The target is a nuclear transport factor 2 family protein from Tsuneonella sp. CC-YZS046.

Target sequence: MPASVEERLRLIEDKLELYDLMHDYQRLADERRYKDWAECWTDDAVFENSFGSLHGKQQIYEACDGQMAVFQDQEHVIGNTRFRISGDEATGTGIVIFIGLPKVEQPGDYVMTGGHYDWRFRRTDKGWKLSYSFLRFLWSHNDRDGMFTKPT

Starting minibinder sequence: SRLIKRLLEDEKFRKYLRKFMSPEQQKILRDVVDNADDDMNAREVFDRFAVELAKRTADENSPEAVQRLRLVFSL

Modelled complex:
């Protein structure tokens, strides 16, 4: 059955909104706008990475104070995104490259990591939001403390 | 670990720890860090912390505390 023009437009809008959501997610974190960053998540969201998990928007928001202590400045670059939408739910995948500056006065002393995201999203009355994120770290550079990968 | 020693002196980091660690758990973390070699990486420090928590306390939130601590580097 061919989709109506309205159904096709909604799909395109949904993909563009998910794209914008994930770019806003990274930009807000890098700009230290953590209250706005937290609103990218559903109330019951789960964040996981290679080391563990945080349950609920409140725990995810609270972790921002810890990360601010580690890096004075940072950049996230997201790419290779793909989204699949089914009604009011969606999944996505992508990659990230992260650059962290422990001290802004010494910008050459940066830490880098690369990893893969698996995402789940839910459509809410305020738009699409992130309900699940899994970040698997693959590689790192200048990561002497094993922040992201095991030291070799 | 020099990194974790520095973080334990940082007010934002201590504020985060207070959200999910008891004073006893924070003291155990400090003891682990104080007894660690300076070149021990943070991952090894956190593994030792998990072991010491299991030995010294039956605090019901100990596994959760270790998990939230391990996530400090990447959000």
């Amino acid at each position: 059955m061919p989709a109506s023009v309205e159904e096709r437009l909604r799909l395109i809008e949904d993909k563009l909104e998910l794209y914008d959501l994930m770019h806003d997610y990274q930009r807000l974190a890098d700009e230290r706008r953590y209250k706005d960053w937290a609103e990218c998540w559903t109330d019951d969201a789960v964040f996981e990475n290679s080391f563990g998990s945080l349950h609920g928007k409140q725990q995810i928001y609270e972790a921002c104070d810890g990360q601010m202590a580690v890096f004075q400045d940072q950049e996230h670059v997201i790419g290779n995104t793909r989204f699949r939408i089914s009604g009011d739910e969606a999944t996505g995948t992508g990659i990230v490259i992260f650059i962290g500056l422990p001290k802004v006065e010494q910008p050459g002393d940066y830490v880098m990591t690369g990893g893969h995201y698996d995402w789940r999203f839910r459509r809410t009355d305020k738009g699409w939001k992130l309900s699940y994120s899994f970040l698997r770290f693959l590689w790192s550079h200048n990561d002497r403390d094993g922040m992201f990968t095991k030291p070799t | 670990s020099r990194l974790i020693k520095r973080l334990l002196e940082d007010e934002k980091f201590r504020k985060y720890l207070r959200k999910f660690m008891s004073p006893e758990q924070q003291k155990i973390l400090r003891d682990v860090v104080d007894n660690a070699d300076d070149d021990m990486n943070a991952r090894e420090v956190f593994d030792r912390f998990a072991v010491e928590l299991a030995k010294r306390t039956a605090d019901e939130n100990s596994p959760e505390a270790v998990q939230r601590l391990r996530l400090v580097f990447s959000l």

Every structure and every verdict on binding here comes from computation, not measurement.

The first variant changes the binder's Asp10 to Gln and Arg68 to Ser. It is far less likely to bind than the start, by the model. Loop residue Asp10 rests on the target's Ala69, while helical Arg68 lies against the target's Leu54 and Gln59 and forms a salt bridge with Glu62. Serine has neither that reach nor that charge, which may be why no reliable complex emerges.

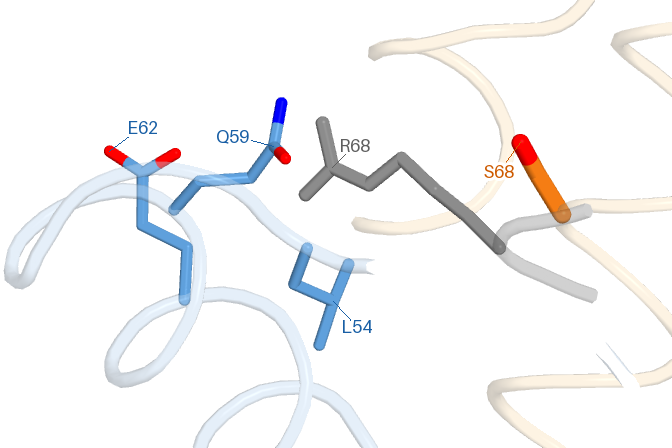
Arg68 to Ser near the target's Leu54, Gln59 and Glu62, with the old side chain gray, the new one orange and target residues blue. Here and below, any dashes link polar atoms that lie close in one sampled model; the description keeps to bonds found in a majority of the models.

Changing Leu71 to Glu and Val72 to Ser scores far below the start. Leu71, in the binder's fifth helix, covers the target's strand residues Phe47, Asn49 and Gly52 to Leu54, and Val72 touches its Gly66. The variant cannot be placed with confidence, plausibly because a charge and a hydroxyl make poor substitutes for nonpolar packing.

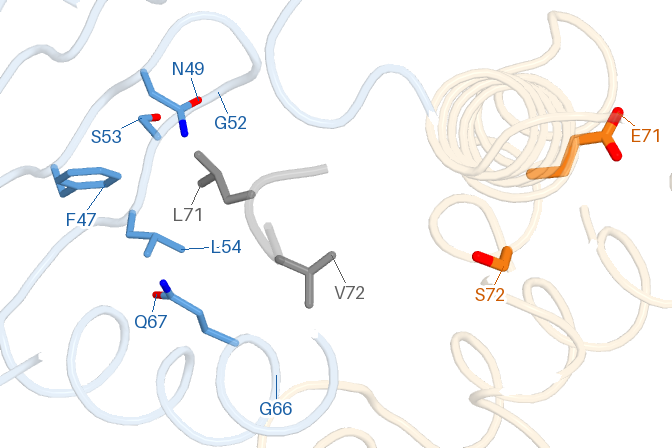
Leu71 to Glu and Val72 to Ser, overlaid on the earlier pose near the target's Phe47, Leu54 and Gly66.

With Asp10 to Asn and Arg68 to Tyr, the binder is predicted to bind more weakly. Asn10 still meets the target's Ala69, and the tyrosine still covers Leu54 and Gln59, but the salt bridge to Glu62 is gone. The binder's Gln67 also loses its hydrogen bonds to the target's Ser53. Bulk seems to replace only part of what arginine offers.

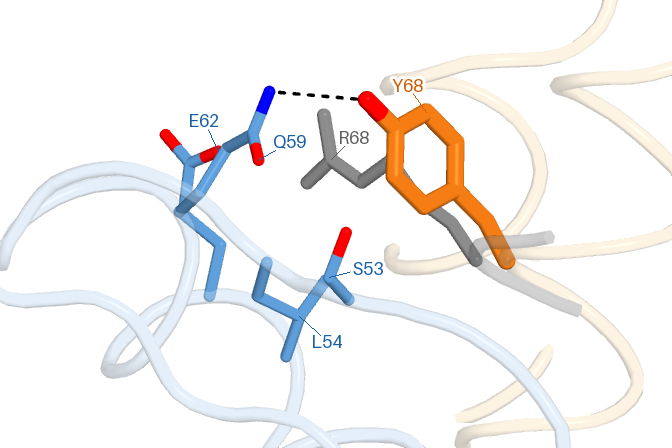
Arg68 to Tyr among the target's Ser53, Leu54, Gln59 and Glu62.

Pairing Leu3 to Lys with Ser74 to Val is predicted to be deleterious. Lys3, in the first helix, gains a salt bridge with the target's Asp145, and Val74, in the binder's tail, adds contact with the target's Phe51 and Met147. However, the binder's Arg6 and Ala42 lose hydrogen bonds to Ala69 and Asp145, respectively. Those losses may outweigh the gains.

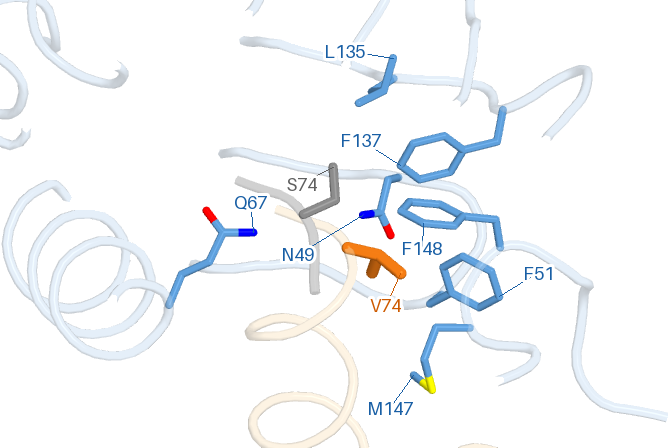
Ser74 to Val near the target's Asn49, Phe51, Phe137, Met147 and Phe148.

Phe13 to Thr together with Tyr16 to Arg makes binding much less likely, by the model. Both rings project from the binder's second helix onto a target helix, Phe13 at Ala69 and Tyr16 at Glu62, Ala63 and Gly66. No dependable arrangement is found without them. Alanine and glycine leave a shallow surface that probably suits broad, flat side chains.

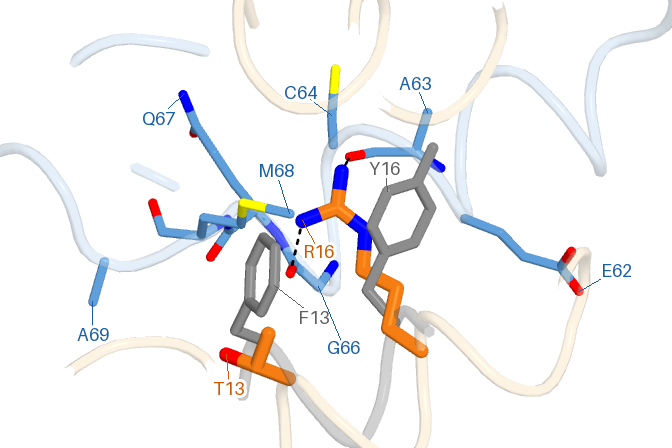
Tyr16 to Arg and Phe13 to Thr beside the target's Glu62, Ala63, Gly66 and Ala69.

A variant carrying Asn41 to Tyr and Phe73 to Tyr scores below the start. In a binder loop, Tyr41 extends its contact from the target's Asp145 to Arg144 and Pro151. In the tail, Tyr73 hydrogen-bonds to Asp145 but leaves the target's Val70, and the binder's Leu7 and Phe13 come off Ala69. The new polar contact may cost useful nonpolar packing.

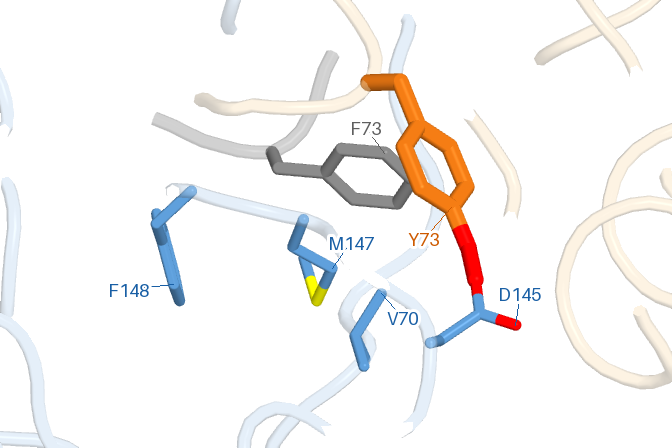
Phe73 to Tyr near the target's Val70, Asp145, Met147 and Phe148.

Lys12 to Val with Asn41 to Pro is predicted to be neutral, so the start remains the running best. Val12, in the second helix, still touches the target's Met68, and Pro41 still touches its Asp145. With only scattered gains and losses elsewhere, neither original side chain looks essential.

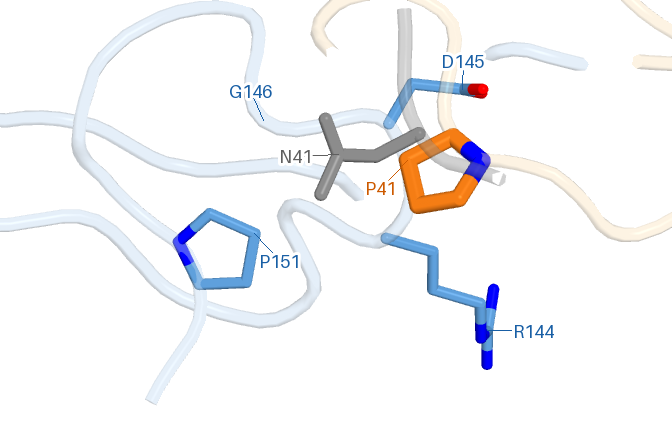
Asn41 to Pro beside the target's Arg144, Asp145, Gly146 and Pro151.

When Tyr16 to Phe is combined with Glu64 to Gln, predicted binding weakens. Phe16 keeps the ring's contacts and adds the target's Asp65, while position 64, in the fifth helix, loses its faint touch on Gln59. Nearby, the binder's Gln67 gives up its hydrogen bonds to Ser53 and Arg68 leaves Leu54, suggesting a looser fit against the target's strand.

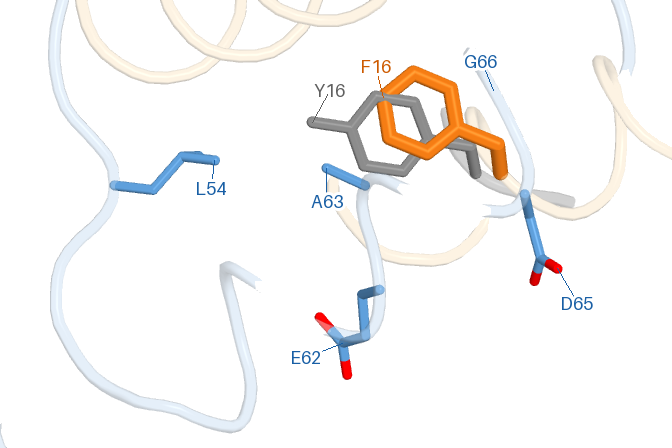
Tyr16 to Phe near the target's Leu54, Glu62, Ala63, Asp65 and Gly66.

Mutating Asn41 to Leu and Arg68 to Gln gives a variant that scores far below the start. It has no trustworthy placement on the target. Leucine puts a greasy group beside the target's Asp145, and glutamine cannot form a salt bridge with its Glu62. Since position 41 tolerated proline, the missing arginine is the likelier cause.

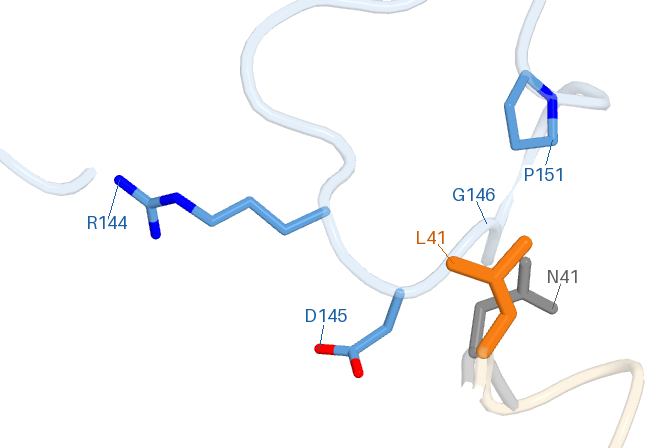
Asn41 to Leu near the target's Arg144, Asp145, Gly146 and Pro151.

Leu7 to Phe plus Ser74 to Ile is less likely to bind, by the model. In the first helix, Phe7 keeps the target's Val70 but loses Ala69. Ile74 reaches the target's Phe98 but drops the backbone hydrogen bond to Asn49. As with valine, a bulkier residue at 74 adds packing without a predicted benefit, though its partner mutation may be responsible.

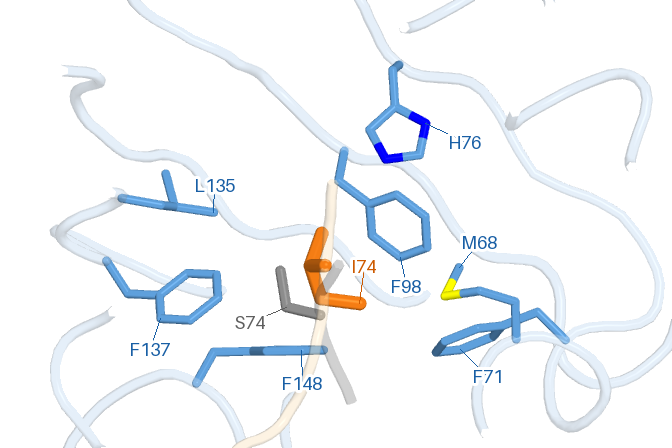
Ser74 to Ile among the target's His76, Phe98, Leu135, Phe137 and Phe148.

The variant with Lys15 to Arg and Asn41 to Arg is predicted to bind more tightly and becomes the running best. Arg15, in the second helix, preserves the salt bridge with the target's Asp65. Arg41 stretches along the target's loop from Asp145 to Gly146 and Pro151, and the binder's Arg43 gains a hydrogen bond to the Met147 backbone, though Ala42 loses some contact. A long, positive side chain may suit this aspartate-bearing loop, but the two mutations cannot be credited separately.

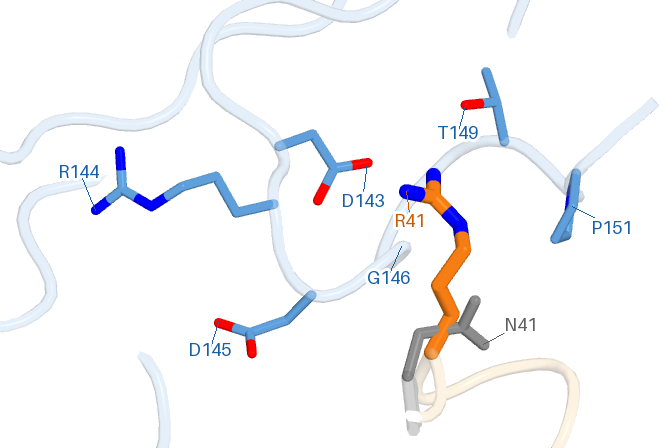
Asn41 to Arg along the target's Asp143, Arg144, Asp145, Gly146, Thr149 and Pro151.

On this background, Arg43 to Lys and Leu71 to Ile are predicted to be strongly deleterious. Ile71 retains most of leucine's contacts. Lys43, in the fourth helix, no longer holds the target's Phe51 or the Met147 backbone. Charge alone therefore seems insufficient at 43, where arginine's flat tip can both lie against a ring and donate hydrogen bonds.

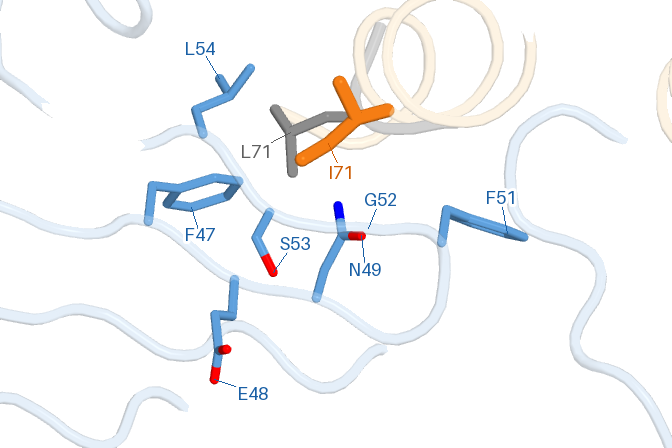
Leu71 to Ile against the target's Phe47, Asn49, Gly52, Ser53 and Leu54.

Introducing Tyr16 to Ala and Asp47 to Lys drops the score far below the running best. Asp47, in the binder's fourth helix, only grazes the target's Lys150, whereas Tyr16 lies across its Glu62 and Ala63. The model cannot settle on a complex, probably for want of the ring, although repulsion between the lysines could contribute.

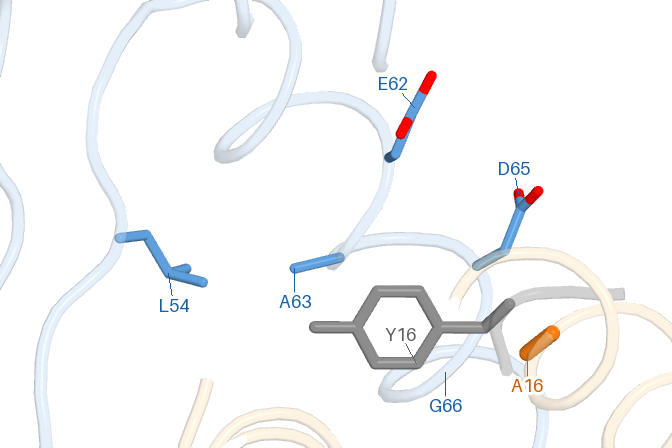
Tyr16 to Ala near the target's Glu62, Ala63, Asp65 and Gly66.

With Asp10 to Ser and Arg43 to Asp, weaker binding is predicted. Ser10 loses the target's Ala69, and Asp43 trades Phe51 and Met147 for a glancing touch on Lys150 and Pro151. The binder shifts, pulling its Leu7 off the target's Ala69 and Val70. A short, acidic residue apparently cannot do arginine's work.

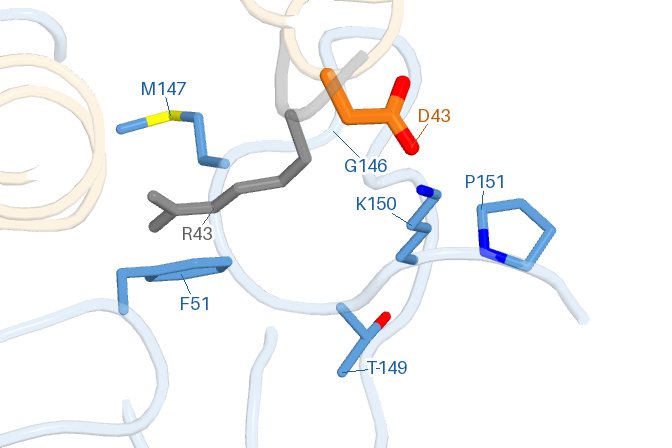
Arg43 to Asp near the target's Phe51, Met147, Lys150 and Pro151.

Arg70 to Asn with Leu75 to Val scores about level with the running best and is not kept. Asn70, in the fifth helix, stays on the target's Phe51 and adds a hydrogen bond to its backbone. At the binder's tip, Val75 keeps the target's Trp37 and Ala63 but no longer reaches Phe47 or Cys64. The gain and loss may cancel.

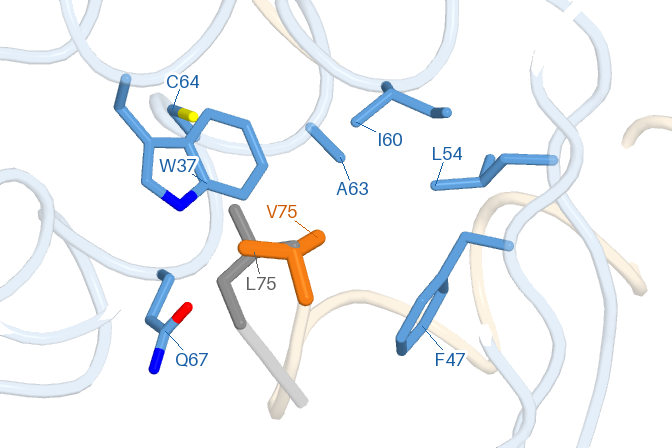
Leu75 to Val among the target's Trp37, Phe47, Ala63, Cys64 and Gln67.

Combining Ala58 to Ser with Leu71 to Val makes binding more likely, by the model, and both join the two arginines in the running best. Loop position 58 has no lasting target contact before or after. Val71 keeps the target's Phe47 and Gly52 to Leu54, and its backbone now hydrogen-bonds to Asn49. The smaller side chain may let the helix sit closer, though an indirect effect of Ser58 remains possible.

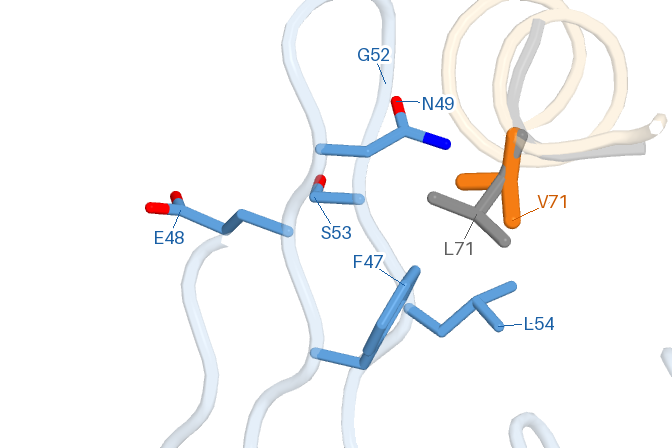
Leu71 to Val against the target's Phe47, Asn49, Gly52, Ser53 and Leu54.

Arg43 to Asp alongside Phe73 to Met is predicted to bind much more weakly than this running best. Asp43 contacts the target's Asp145 and Gly146 instead of Phe51 and Met147. Met73 merely brushes Met147, where phenylalanine also engaged Val70 and Phe148. The binder moves again, perhaps because both of these holds on the target's loop are loosened.

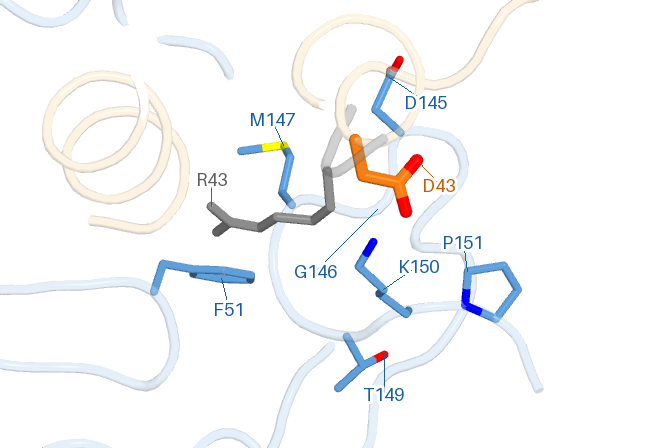
Arg43 to Asp near the target's Phe51, Asp145, Gly146 and Met147.

Arg41 to Pro with Phe73 to Met scores below the running best. Pro41 touches only the target's Asp145, and Met73 keeps Val70 and Met147 but misses Phe148. The hydrogen bonds from the binder's Arg43 to Met147 and Val71 to Asn49 also disappear. Proline looked harmless in place of asparagine, but here it forfeits arginine's reach.

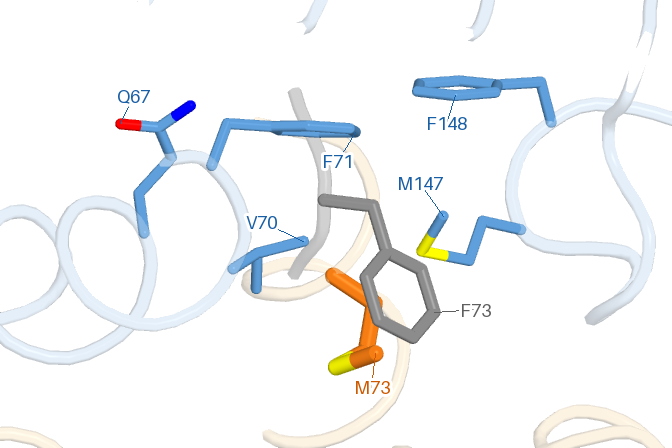
Phe73 to Met near the target's Val70, Met147 and Phe148.

Changing Arg41 to Pro and Arg43 to Asp is predicted to be highly deleterious. Pro41 loses the target's loop, Asp43 scarcely meets its Phe51 and Lys150, and the binder slides out of position. Every variant with Asp43 shifts this way, whatever its partner mutation, which points to Arg43 as an anchor.

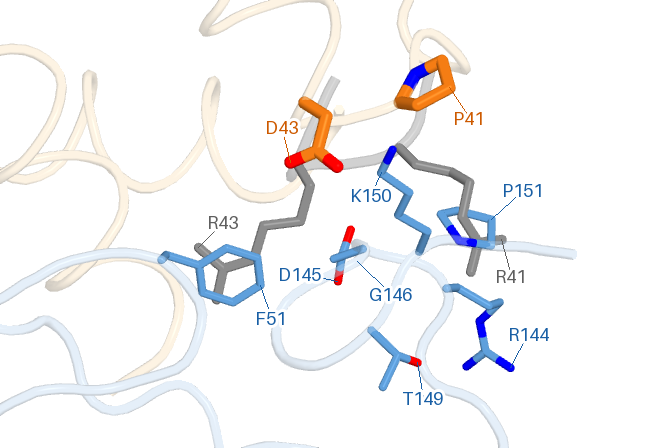
Arg43 to Asp and Arg41 to Pro near the target's Phe51, Asp145, Gly146, Lys150 and Pro151.

The best design overall carries Lys15 to Arg, Asn41 to Arg, Ala58 to Ser and Leu71 to Val. It scores far above the start, with a confidently predicted interface.

Final sequence: SRLIKRLLEDEKFRRYLRKFMSPEQQKILRDVVDNADDDMRAREVFDRFAVELAKRTSDENSPEAVQRLRVVFSL

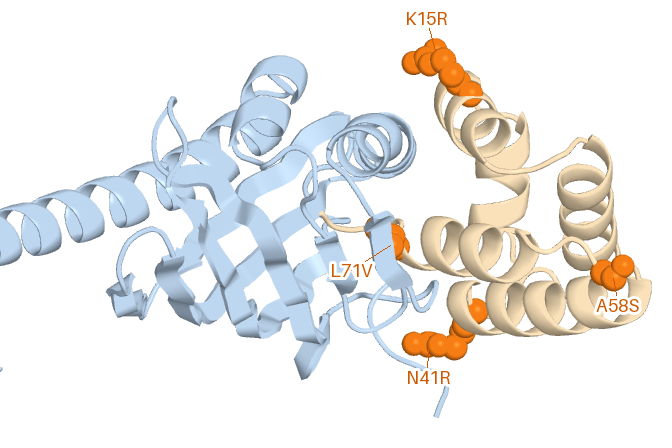
The final complex, with the target pale blue, the binder pale orange and the side chains that differ from the start as orange spheres.

Because mutations came in pairs, preferences at single positions are inferences. Along the target's helix from Glu62 to Val70, the predictions favor a binder with aromatic Phe13 and Tyr16 over the small residues, and positive side chains at 15 and 68 facing Asp65 and Glu62. Against the target's strands, they favor a compact nonpolar residue at 71, with valine in the best design, and intact hydrogen bonds from the binder's Gln67 to Ser53. At the target's Phe51 and its loop from Asp145 to Pro151, they favor arginines at 41 and 43 and phenylalanine at 73, with a small Ser74 and a nonpolar residue at 75 reaching the target's Trp37.

The predictions argue against replacing Arg43, even with lysine, removing the charge at 68, stripping the rings from the second helix, or making 71 and 72 polar. Nor do they reward extra bulk or a new salt bridge when established contacts are lost in exchange.